HEPN domain-containing protein: minibinder design notes

The target is a HEPN domain-containing protein; the sequence may be one domain of it. The binder is a 63-residue minibinder made of three helices.

Target sequence: MEIEKKKFEEMLKKAEELRKSGSFDLSMEEDLSIAVMNLVSIEEHLFFTASKTKDSKYLDILNEARGIRKELLGKMIPINEGESWCISKHLLAAAMRIMEVGTKLLSENKKEEAEKMFQNAYHLYSAFWGIRLKLIDVSAGDKSNGGMKGAEENGAKKPWTVEDIVEKLVDCCKE

Starting binder sequence: NISEIIRKAIYRLPEAALTKDYEEVIRVYREIIEELRKEGDPDLDRIAEIVEYGIIFLERRRQ

Predicted complex (target, then binder):
Amino acid sequence: MEIEKKKFEEMLKKAEELRKSGSFDLSMEEDLSIAVMNLVSIEEHLFFTASKTKDSKYLDILNEARGIRKELLGKMIPINEGESWCISKHLLAAAMRIMEVGTKLLSENKKEEAEKMFQNAYHLYSAFWGIRLKLIDVSAGDKSNGGMKGAEENGAKKPWTVEDIVEKLVDCCKE
Amino acid sequence: NISEIIRKAIYRLPEAALTKDYEEVIRVYREIIEELRKEGDPDLDRIAEIVEYGIIFLERRRQ
């Protein structure tokens, strides 16, 4: 257990070095986002397990999982981004939950309903990536963002901001 | 013992995601699922299901 925690801390250092160098590895960050989704869901399950068993060891493990998840999410969405950090966690959690619903619908042979759920899960996951990619663009693109003005000049829609993503989520909920 | 199995899993999942390529991440995640399911414990089975949904999500994204 202490060996695994130390090994994990070494891996966090490596990920931070990659991030600071300006390298972006889409494949690694996709895998990392799934690990965050898993940990958020495991945290929720541990809460219910602790309540059911009345065994506080599960709360200790929940706190460890929460700490790991906060570190991982922070590598993609810095905690000082305020609402972006909070919304990103909820987007990933919601995407996972809707994926579970879709999988259960498919097992009940409700293919059309399942596909709609998968599409909804994918939209939420894409919204998370909208936030992540926007933050990458801002931090890396002090010298290059003049190109995005060209899109505005062409009448193309602006790049999505965090506010745009939140607004679309609110629109969806009103329906 | 059940709690220690869970504790091991919460470190192994992110370690694989940070250090492995896609194919190896999937292989490691499936190993974790197998280890969790060996015990026949409902709490471990739920965590295995959670890990499996993550794999399904990745696989559907690549379709």

The site is a mostly helical face of the target. Greasy residues (I34, M37, L39, I42, L46, I61, I68, L72, M99) run across it, with acids among them and at the edges (E30, D31, E64, E100). In the starting binder, helix 1 and helix 3 made nearly all the contacts. Helix 1 lay along target Y58, E64, I68 and L72, and helix 3 along target H45, I42, I34 and E100. Helix 2 sat mostly away from the target. Each design below was edited from the best one so far, called the template. Poses and effects alike were computed with a structure prediction model, and real binding may differ.

1. I10E was on helix 1. Its engagement with the target likely faded sharply, and the template stayed as it was. Binder I10 had been lodged among target L39, E64, A65 and I68. The variant had no reliably predicted pose, so its new contacts can't be read. A likely reason is charge: glutamate would put an acid among greasy residues and beside target E64, another acid.

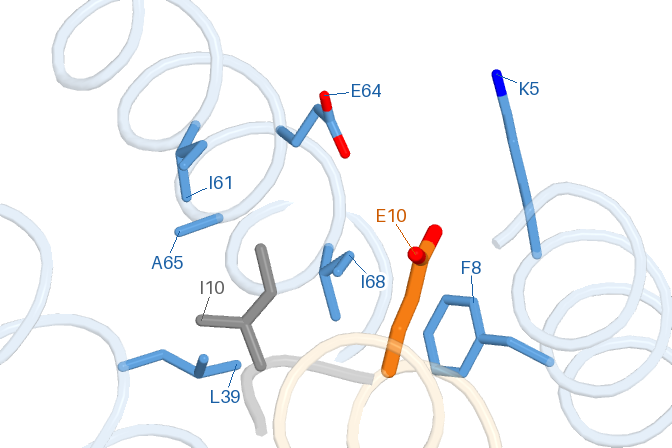
Close-up of I10E laid onto the earlier design's pose, with the old side chain in gray, the new one in orange and target residues including L39, E64, A65 and I68 in blue. In every panel, a dashed line is a polar contact in that particular model; the discussion ignores those that don't recur across predictions.

2. V25I was on helix 2. Relative to the template, it was predicted to weaken the association with the target greatly, so it was not carried forward. Binder V25 had only grazed target D31, and the variant's pose was too uncertain to interpret. So slight a contact doesn't explain so large a predicted drop.

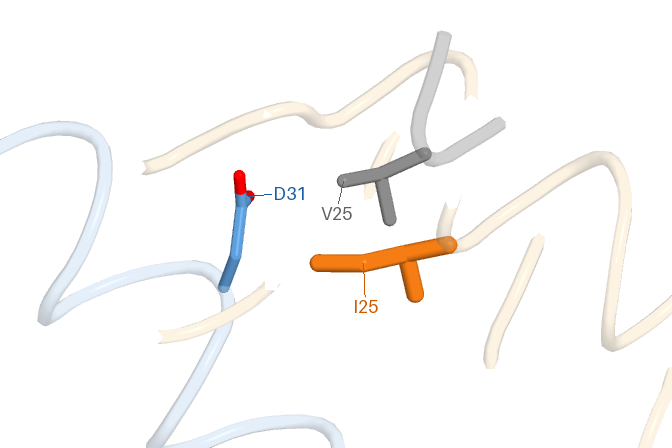
Close-up of V25I laid onto the earlier design's pose, with target D31.

3. S3I and V25I were made together. Predicted binding strength was far lower than for the template, which was kept. Binder S3, near the start of helix 1, had rested against target Y58, and V25 had grazed target D31. No dependable pose came out for the pair. V25I had already done as badly alone, so this design says little about isoleucine at position 3.

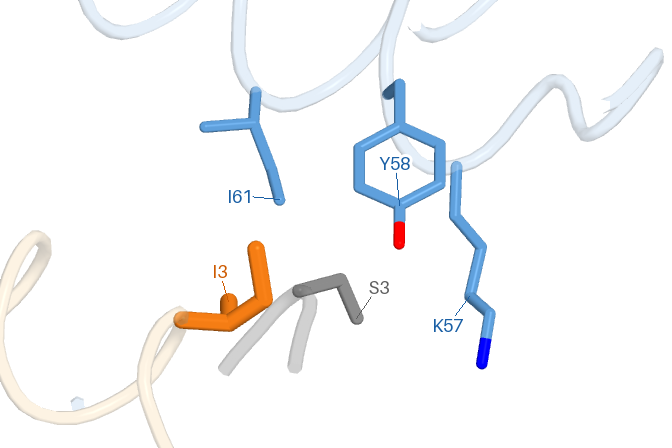
Close-up of S3I laid onto the earlier design's pose, with target K57, Y58 and I61.

4. L13F and L58F put larger aromatic rings on helix 1 and helix 3. Together they were expected to make binding much weaker, and the template didn't change. Binder L13 had lightly touched target A35, N38 and I42, while L58 had lain against target I34. The model gave no trustworthy placement for either ring. Both were bulkier than leucine and may have been hard to fit, but the pair doesn't show which one mattered.

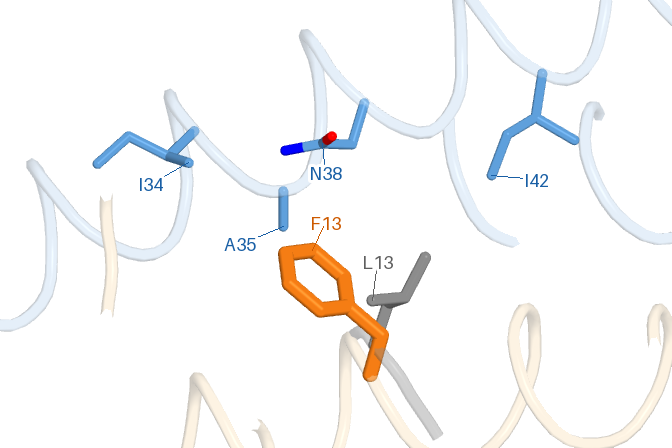
Close-up of L13F, with target I34, A35, N38 and I42.

5. R7V and L13A were both on helix 1. They presumably made the binder far inferior to the template, which stayed in place. Binder R7 had paired its positive charge with target E64 and also lain against target M1 and I61. L13 had made only light contacts. The variant's pose could not be relied on. Valine can't form that salt bridge, which is a plausible cause, though the smaller residue at 13 may have contributed.

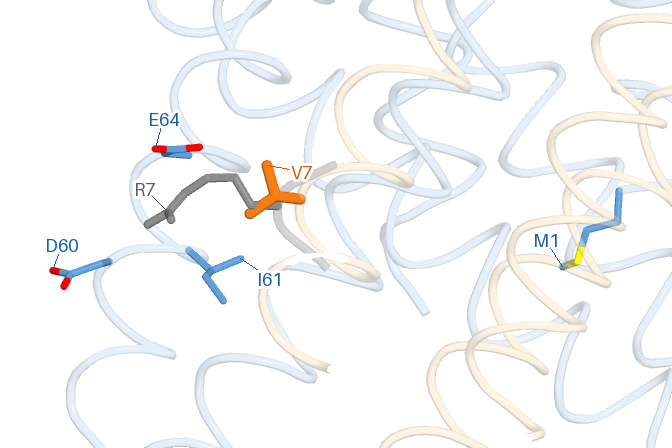
Close-up of R7V, with target M1, D60, I61 and E64.

6. Y11F and R60K were on helix 1 and helix 3. The predicted effect on binding was strongly negative, and neither edit was kept. Binder Y11 had hydrogen-bonded to target E64 and nestled against target E4, K5, F8 and I68. R60 had leaned on target F118. The new contacts were not predicted with confidence. Phenylalanine keeps the ring but loses the hydroxyl, so the missing polar contact is a reasonable suspect, although R60K was not tested apart from it.

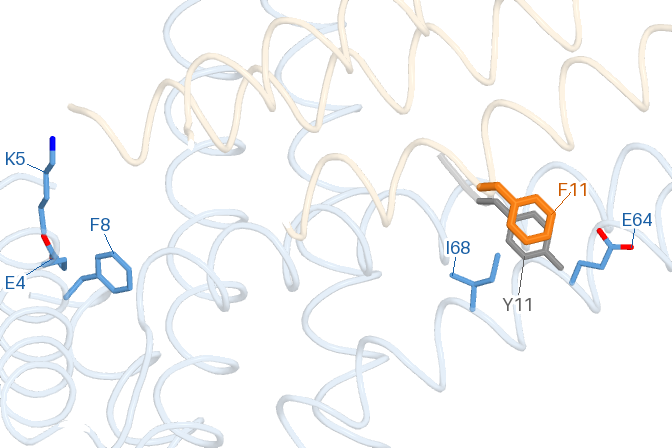
Close-up of Y11F, with target E4, K5, F8, E64 and I68.

7. R7I and P14L were on helix 1. Engagement with the target likely faded, by a plain margin, and the template remained. Here the pose was readable. I7 still touched target E64 but had lost the salt bridge and the contacts with target M1 and I61. L14 kept target I68 and L72 but lost F8. Binder I10 also let go of target E64, A65 and I68, while K20 gained a salt bridge with target D25. Losing the charge pair at position 7 probably hurt, but the edits can't be separated.

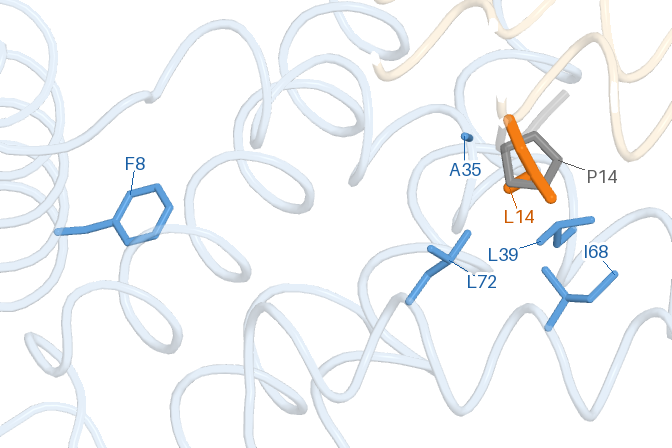
Close-up of P14L, with target F8, A35, L39, I68 and L72.

8. I47H was on helix 3. Relative to the template, it was predicted to weaken the association with the target greatly, and it was dropped. Binder I47 had been seated against target I42 and H45. The variant had no pose firm enough to read. Histidine is more polar than isoleucine, which probably suits the greasy contact with I42 less well.

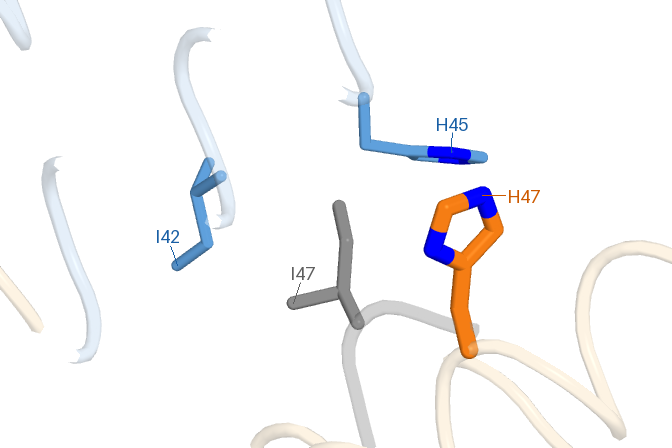
Close-up of I47H laid onto the earlier design's pose, with target I42 and H45.

9. D21N and R60E were in a loop and on helix 3. Predicted binding strength was far lower than for the template, which carried on unchanged. Binder D21 had made only a faint contact with target D31, and R60 had lain against target F118. The predicted pose was unreliable. These modest contacts don't explain so large an effect, and the pair doesn't divide the blame.

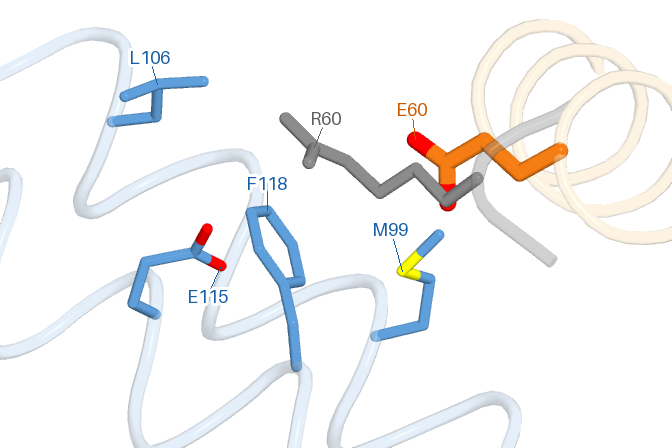
Close-up of R60E laid onto the earlier design's pose, with target M99, L106, E115 and F118.

10. L18G and Y53F were on helix 1 and helix 3. They were expected to make binding weaker, and the template was retained. G18 had no lasting contact where L18 had met target M11 and L32. F53 kept the tyrosine's contacts with target E100 and T103. Elsewhere, binder R61 lost target Y122 and R62 lost its salt bridge with target E30, while L13 gained target L39. The lost greasy side chain at 18 is the more likely cause, but it was not isolated.

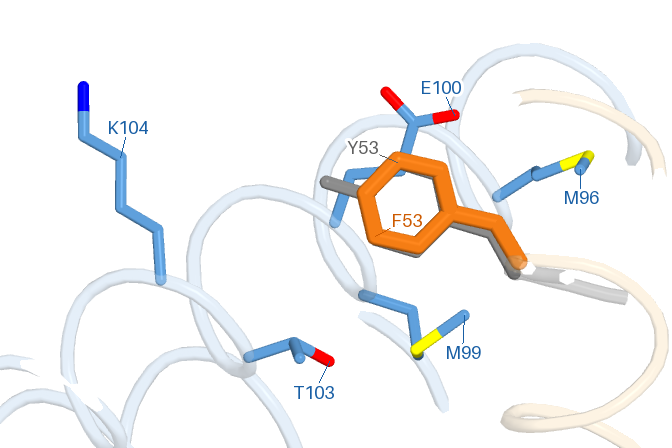
Close-up of Y53F, with target M96, M99, E100, T103 and K104.

11. E15F and V51K were on helix 1 and helix 3. They presumably made the binder far inferior to the template, so neither was adopted. Binder E15 had brushed target K7 and M11, and V51 had brushed target N38. No solid pose emerged. Phenylalanine gives up the negative charge near target K7, which may have mattered, but the two edits can't be told apart here.

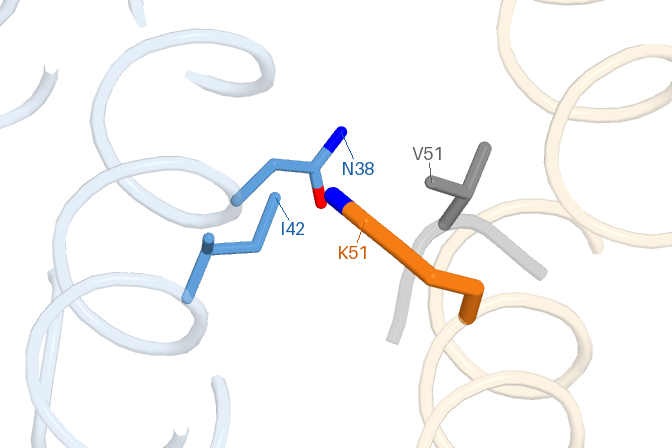
Close-up of V51K laid onto the earlier design's pose, with target N38 and I42.

12. R61Q and R62K were near the end of helix 3. The predicted effect on binding was strongly negative, and the template stood. Both arginines had formed salt bridges with target E30, and R61 had also touched target Y122. The variant's contacts were too uncertain to use. Glutamine is uncharged while lysine stays positive, so the change at 61 is the likelier problem, though this remains a guess for a paired design.

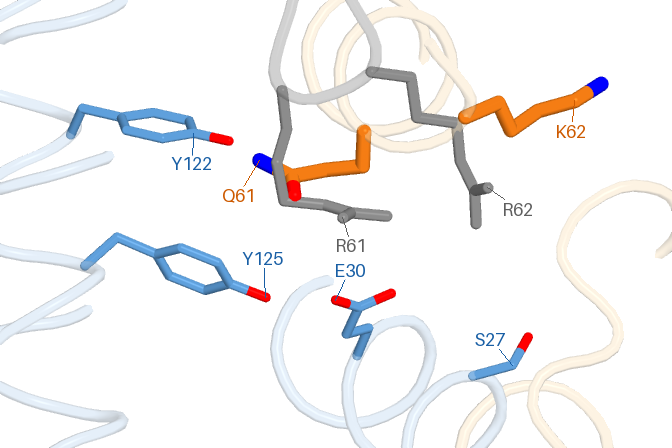
Close-up of R61Q and R62K laid onto the earlier design's pose, with target S27, E30, Y122 and Y125.

13. E15F was tested on its own. Its engagement with the target likely faded sharply, and E15 stayed in the template. The glutamate had made only slight contact with target K7 and M11, and the variant's placement was not dependable. Losing an acid near a lysine fits the direction of the result, but such light contacts leave its size unexplained.

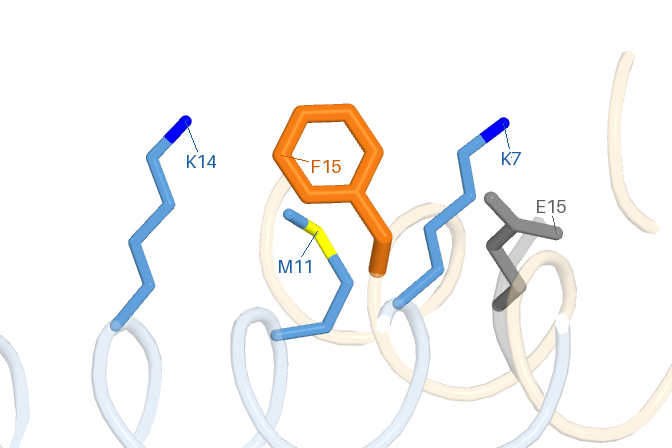
Close-up of E15F laid onto the earlier design's pose, with target K7, M11 and K14.

14. V25L was on helix 2. Relative to the template, it was predicted to weaken the association with the target greatly, and valine was kept. As with V25I, the original side chain had only skimmed target D31, and the new pose was not predicted with confidence. Both replacements were larger and greasy, but the contacts don't show why that should cost so much.

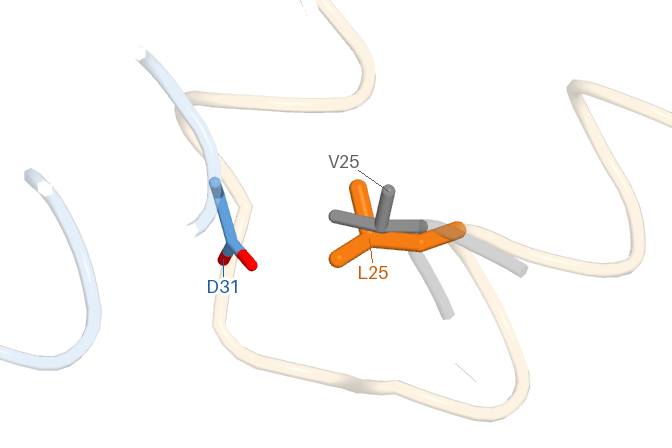
Close-up of V25L, with target D31.

15. I2V and F57M were on helix 1 and helix 3. Predicted binding strength was higher than for the template, and this design became the new template. V2 settled against target Y58, which I2 had only grazed. M57 kept target I34, M37, M99 and Y125 but gave up A95 and A121. Binder K8 gained target E4, and K20 gained target M28 and a hydrogen bond to the backbone of S23. R60, R61 and R62 lost target F118, Y122 and the E30 salt bridge respectively. Flexible, greasy methionine probably suits this methionine-rich pocket, but I2V may share the credit.

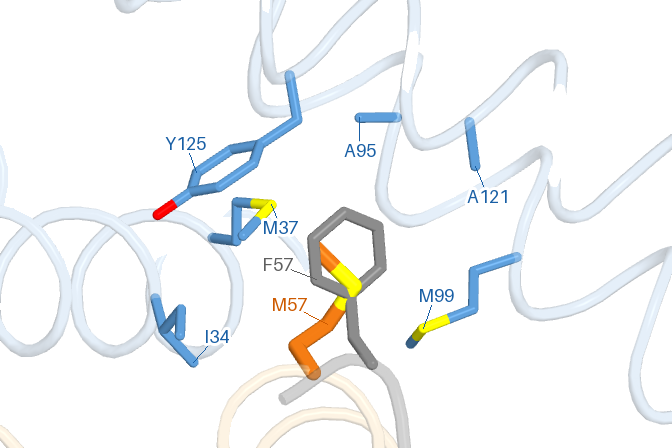
Close-up of F57M, with target I34, M37, A95, M99, A121 and Y125.

16. D43V was at the start of helix 3. It was expected to make binding stronger, and it was built into the template. Binder D43 had made a salt bridge with target K52 and side-chain hydrogen bonds to H45 and T49. V43 lost these but kept its backbone hydrogen bond to H45 and its contact with both H45 and T49. Binder I10 also gained target I42, and L13 gained L39. The greasy side chain apparently suited this spot better than the acid did, despite the lost polar contacts.

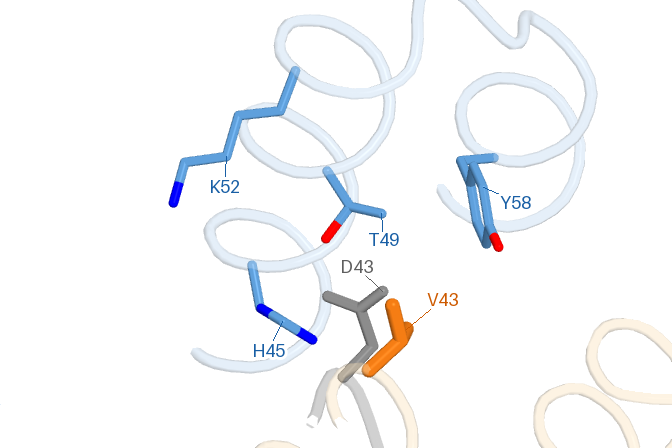
Close-up of D43V, with target H45, T49, K52 and Y58.

17. Y11V and E15Q were on helix 1. They presumably made the binder far inferior to the template, which was left alone. Binder Y11 had hydrogen-bonded to target E64 and lain against M1, E4, K5, F8 and I68, while E15 had just reached target K7. The pose could not be trusted. Valine has neither ring nor hydroxyl, a likely reason, though E15Q also removed a charge.

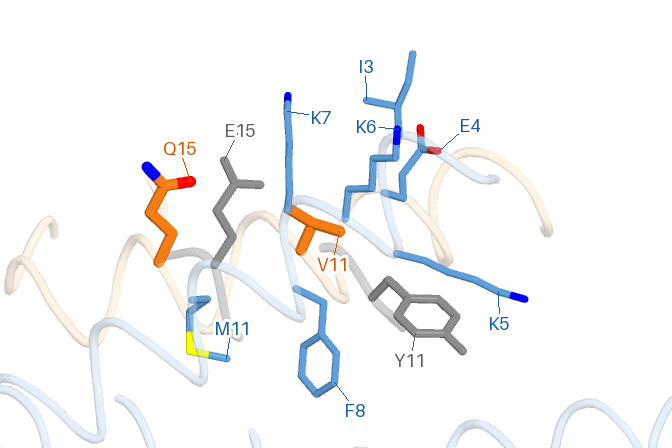
Close-up of Y11V and E15Q laid onto the earlier design's pose, with target residues including E4, K5, K7, F8 and M11.

18. Y11H and I56V were on helix 1 and helix 3. The predicted effect on binding was strongly negative, and neither edit entered the template. Binder Y11 had the same contacts as before, and I56 had only lightly met target M99. Again the variant's pose was unclear. Histidine is aromatic but smaller and more polar than tyrosine, so it may have filled the space beside target F8 and I68 poorly. I56V remains untested alone.

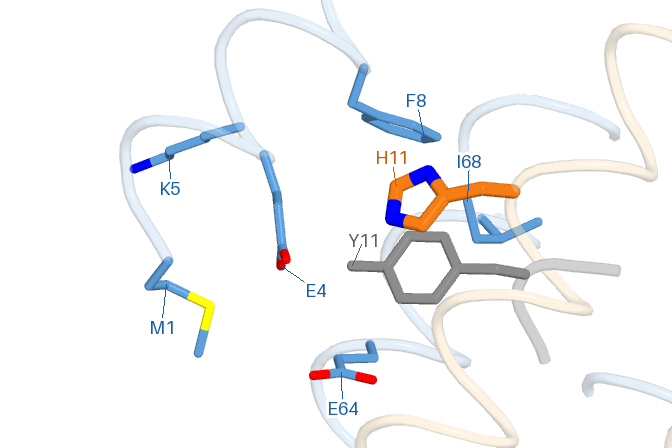
Close-up of Y11H, with target M1, E4, K5, F8, E64 and I68.

19. S3Y and P14A were on helix 1. Engagement with the target likely intensified, and both edits were taken into the template. Y3 formed a hydrogen bond with target D55 and lay against D55, K57, Y58 and I61, where S3 had barely reached K57 and I61. A14 made only light contact with target I68 and L72, losing F8 and M11. Binder L13 gained target A35 and N38, and L18 gained L72, while K20 lost its salt bridge with D25. The larger aromatic side chain at 3 probably helped, but P14A was not separated from it.

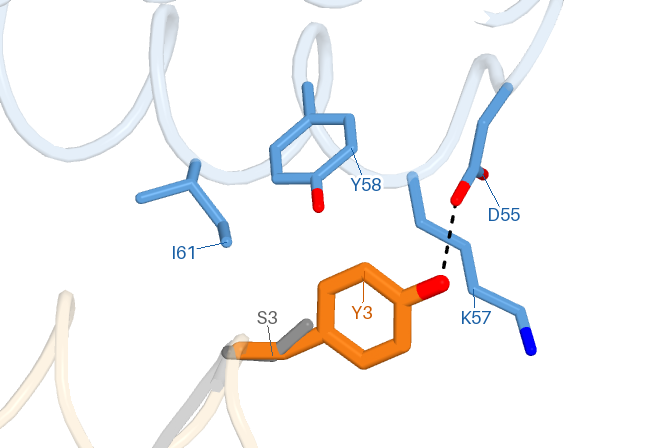
Close-up of S3Y, with target D55, K57, Y58 and I61.

This last design was the best overall, predicted to bind far better than the starting binder. It carried I2V, S3Y, P14A, D43V and F57M.

Final binder sequence: NVYEIIRKAIYRLAEAALTKDYEEVIRVYREIIEELRKEGDPVLDRIAEIVEYGIIMLERRRQ

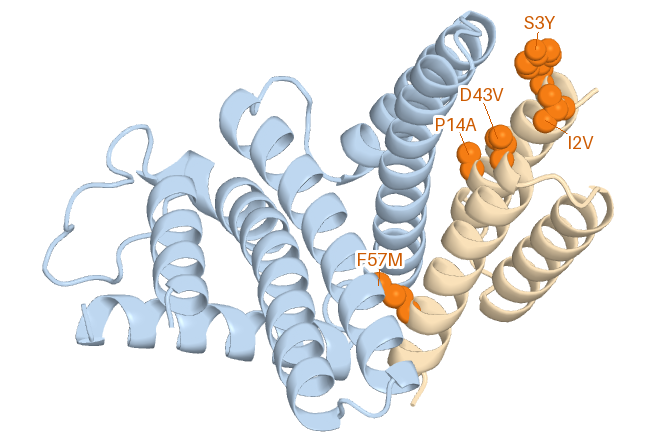
The whole final complex, with the target in pale blue, the binder in pale orange and the side chains that differ from the start as orange spheres.

What this target wants from a binder, as far as the predictions go, is two helices with a greasy core and a few well-placed charges. On helix 1, they favor a greasy residue at 10 facing target I42 and A65, and tyrosine at 11, where phenylalanine, valine and histidine all did far worse, each alongside another edit. Arginine at 7 pairs with target E64, and both greasy replacements there came in losing pairs. Leucine looks suitable at 13 and 18, and tyrosine at 3 looks promising near target D55 and Y58, though none of these was tested alone.

On helix 3, the predictions favor isoleucine at 47 against target I42 and H45, and valine over aspartate at 43, both from single edits. Methionine at 57 suits the pocket around target I34, M37 and M99, with some doubt because it arrived with I2V. Arginines at 46 and 61 face the acids E100 and E30, so positive charge belongs there, although 46 was never varied and 61 changed only in a pair.

The clearest thing to avoid is an acid at position 10. The predictions also advise against phenylalanine at 15 and against isoleucine or leucine at 25, even though the contacts at those positions are too slight to explain why.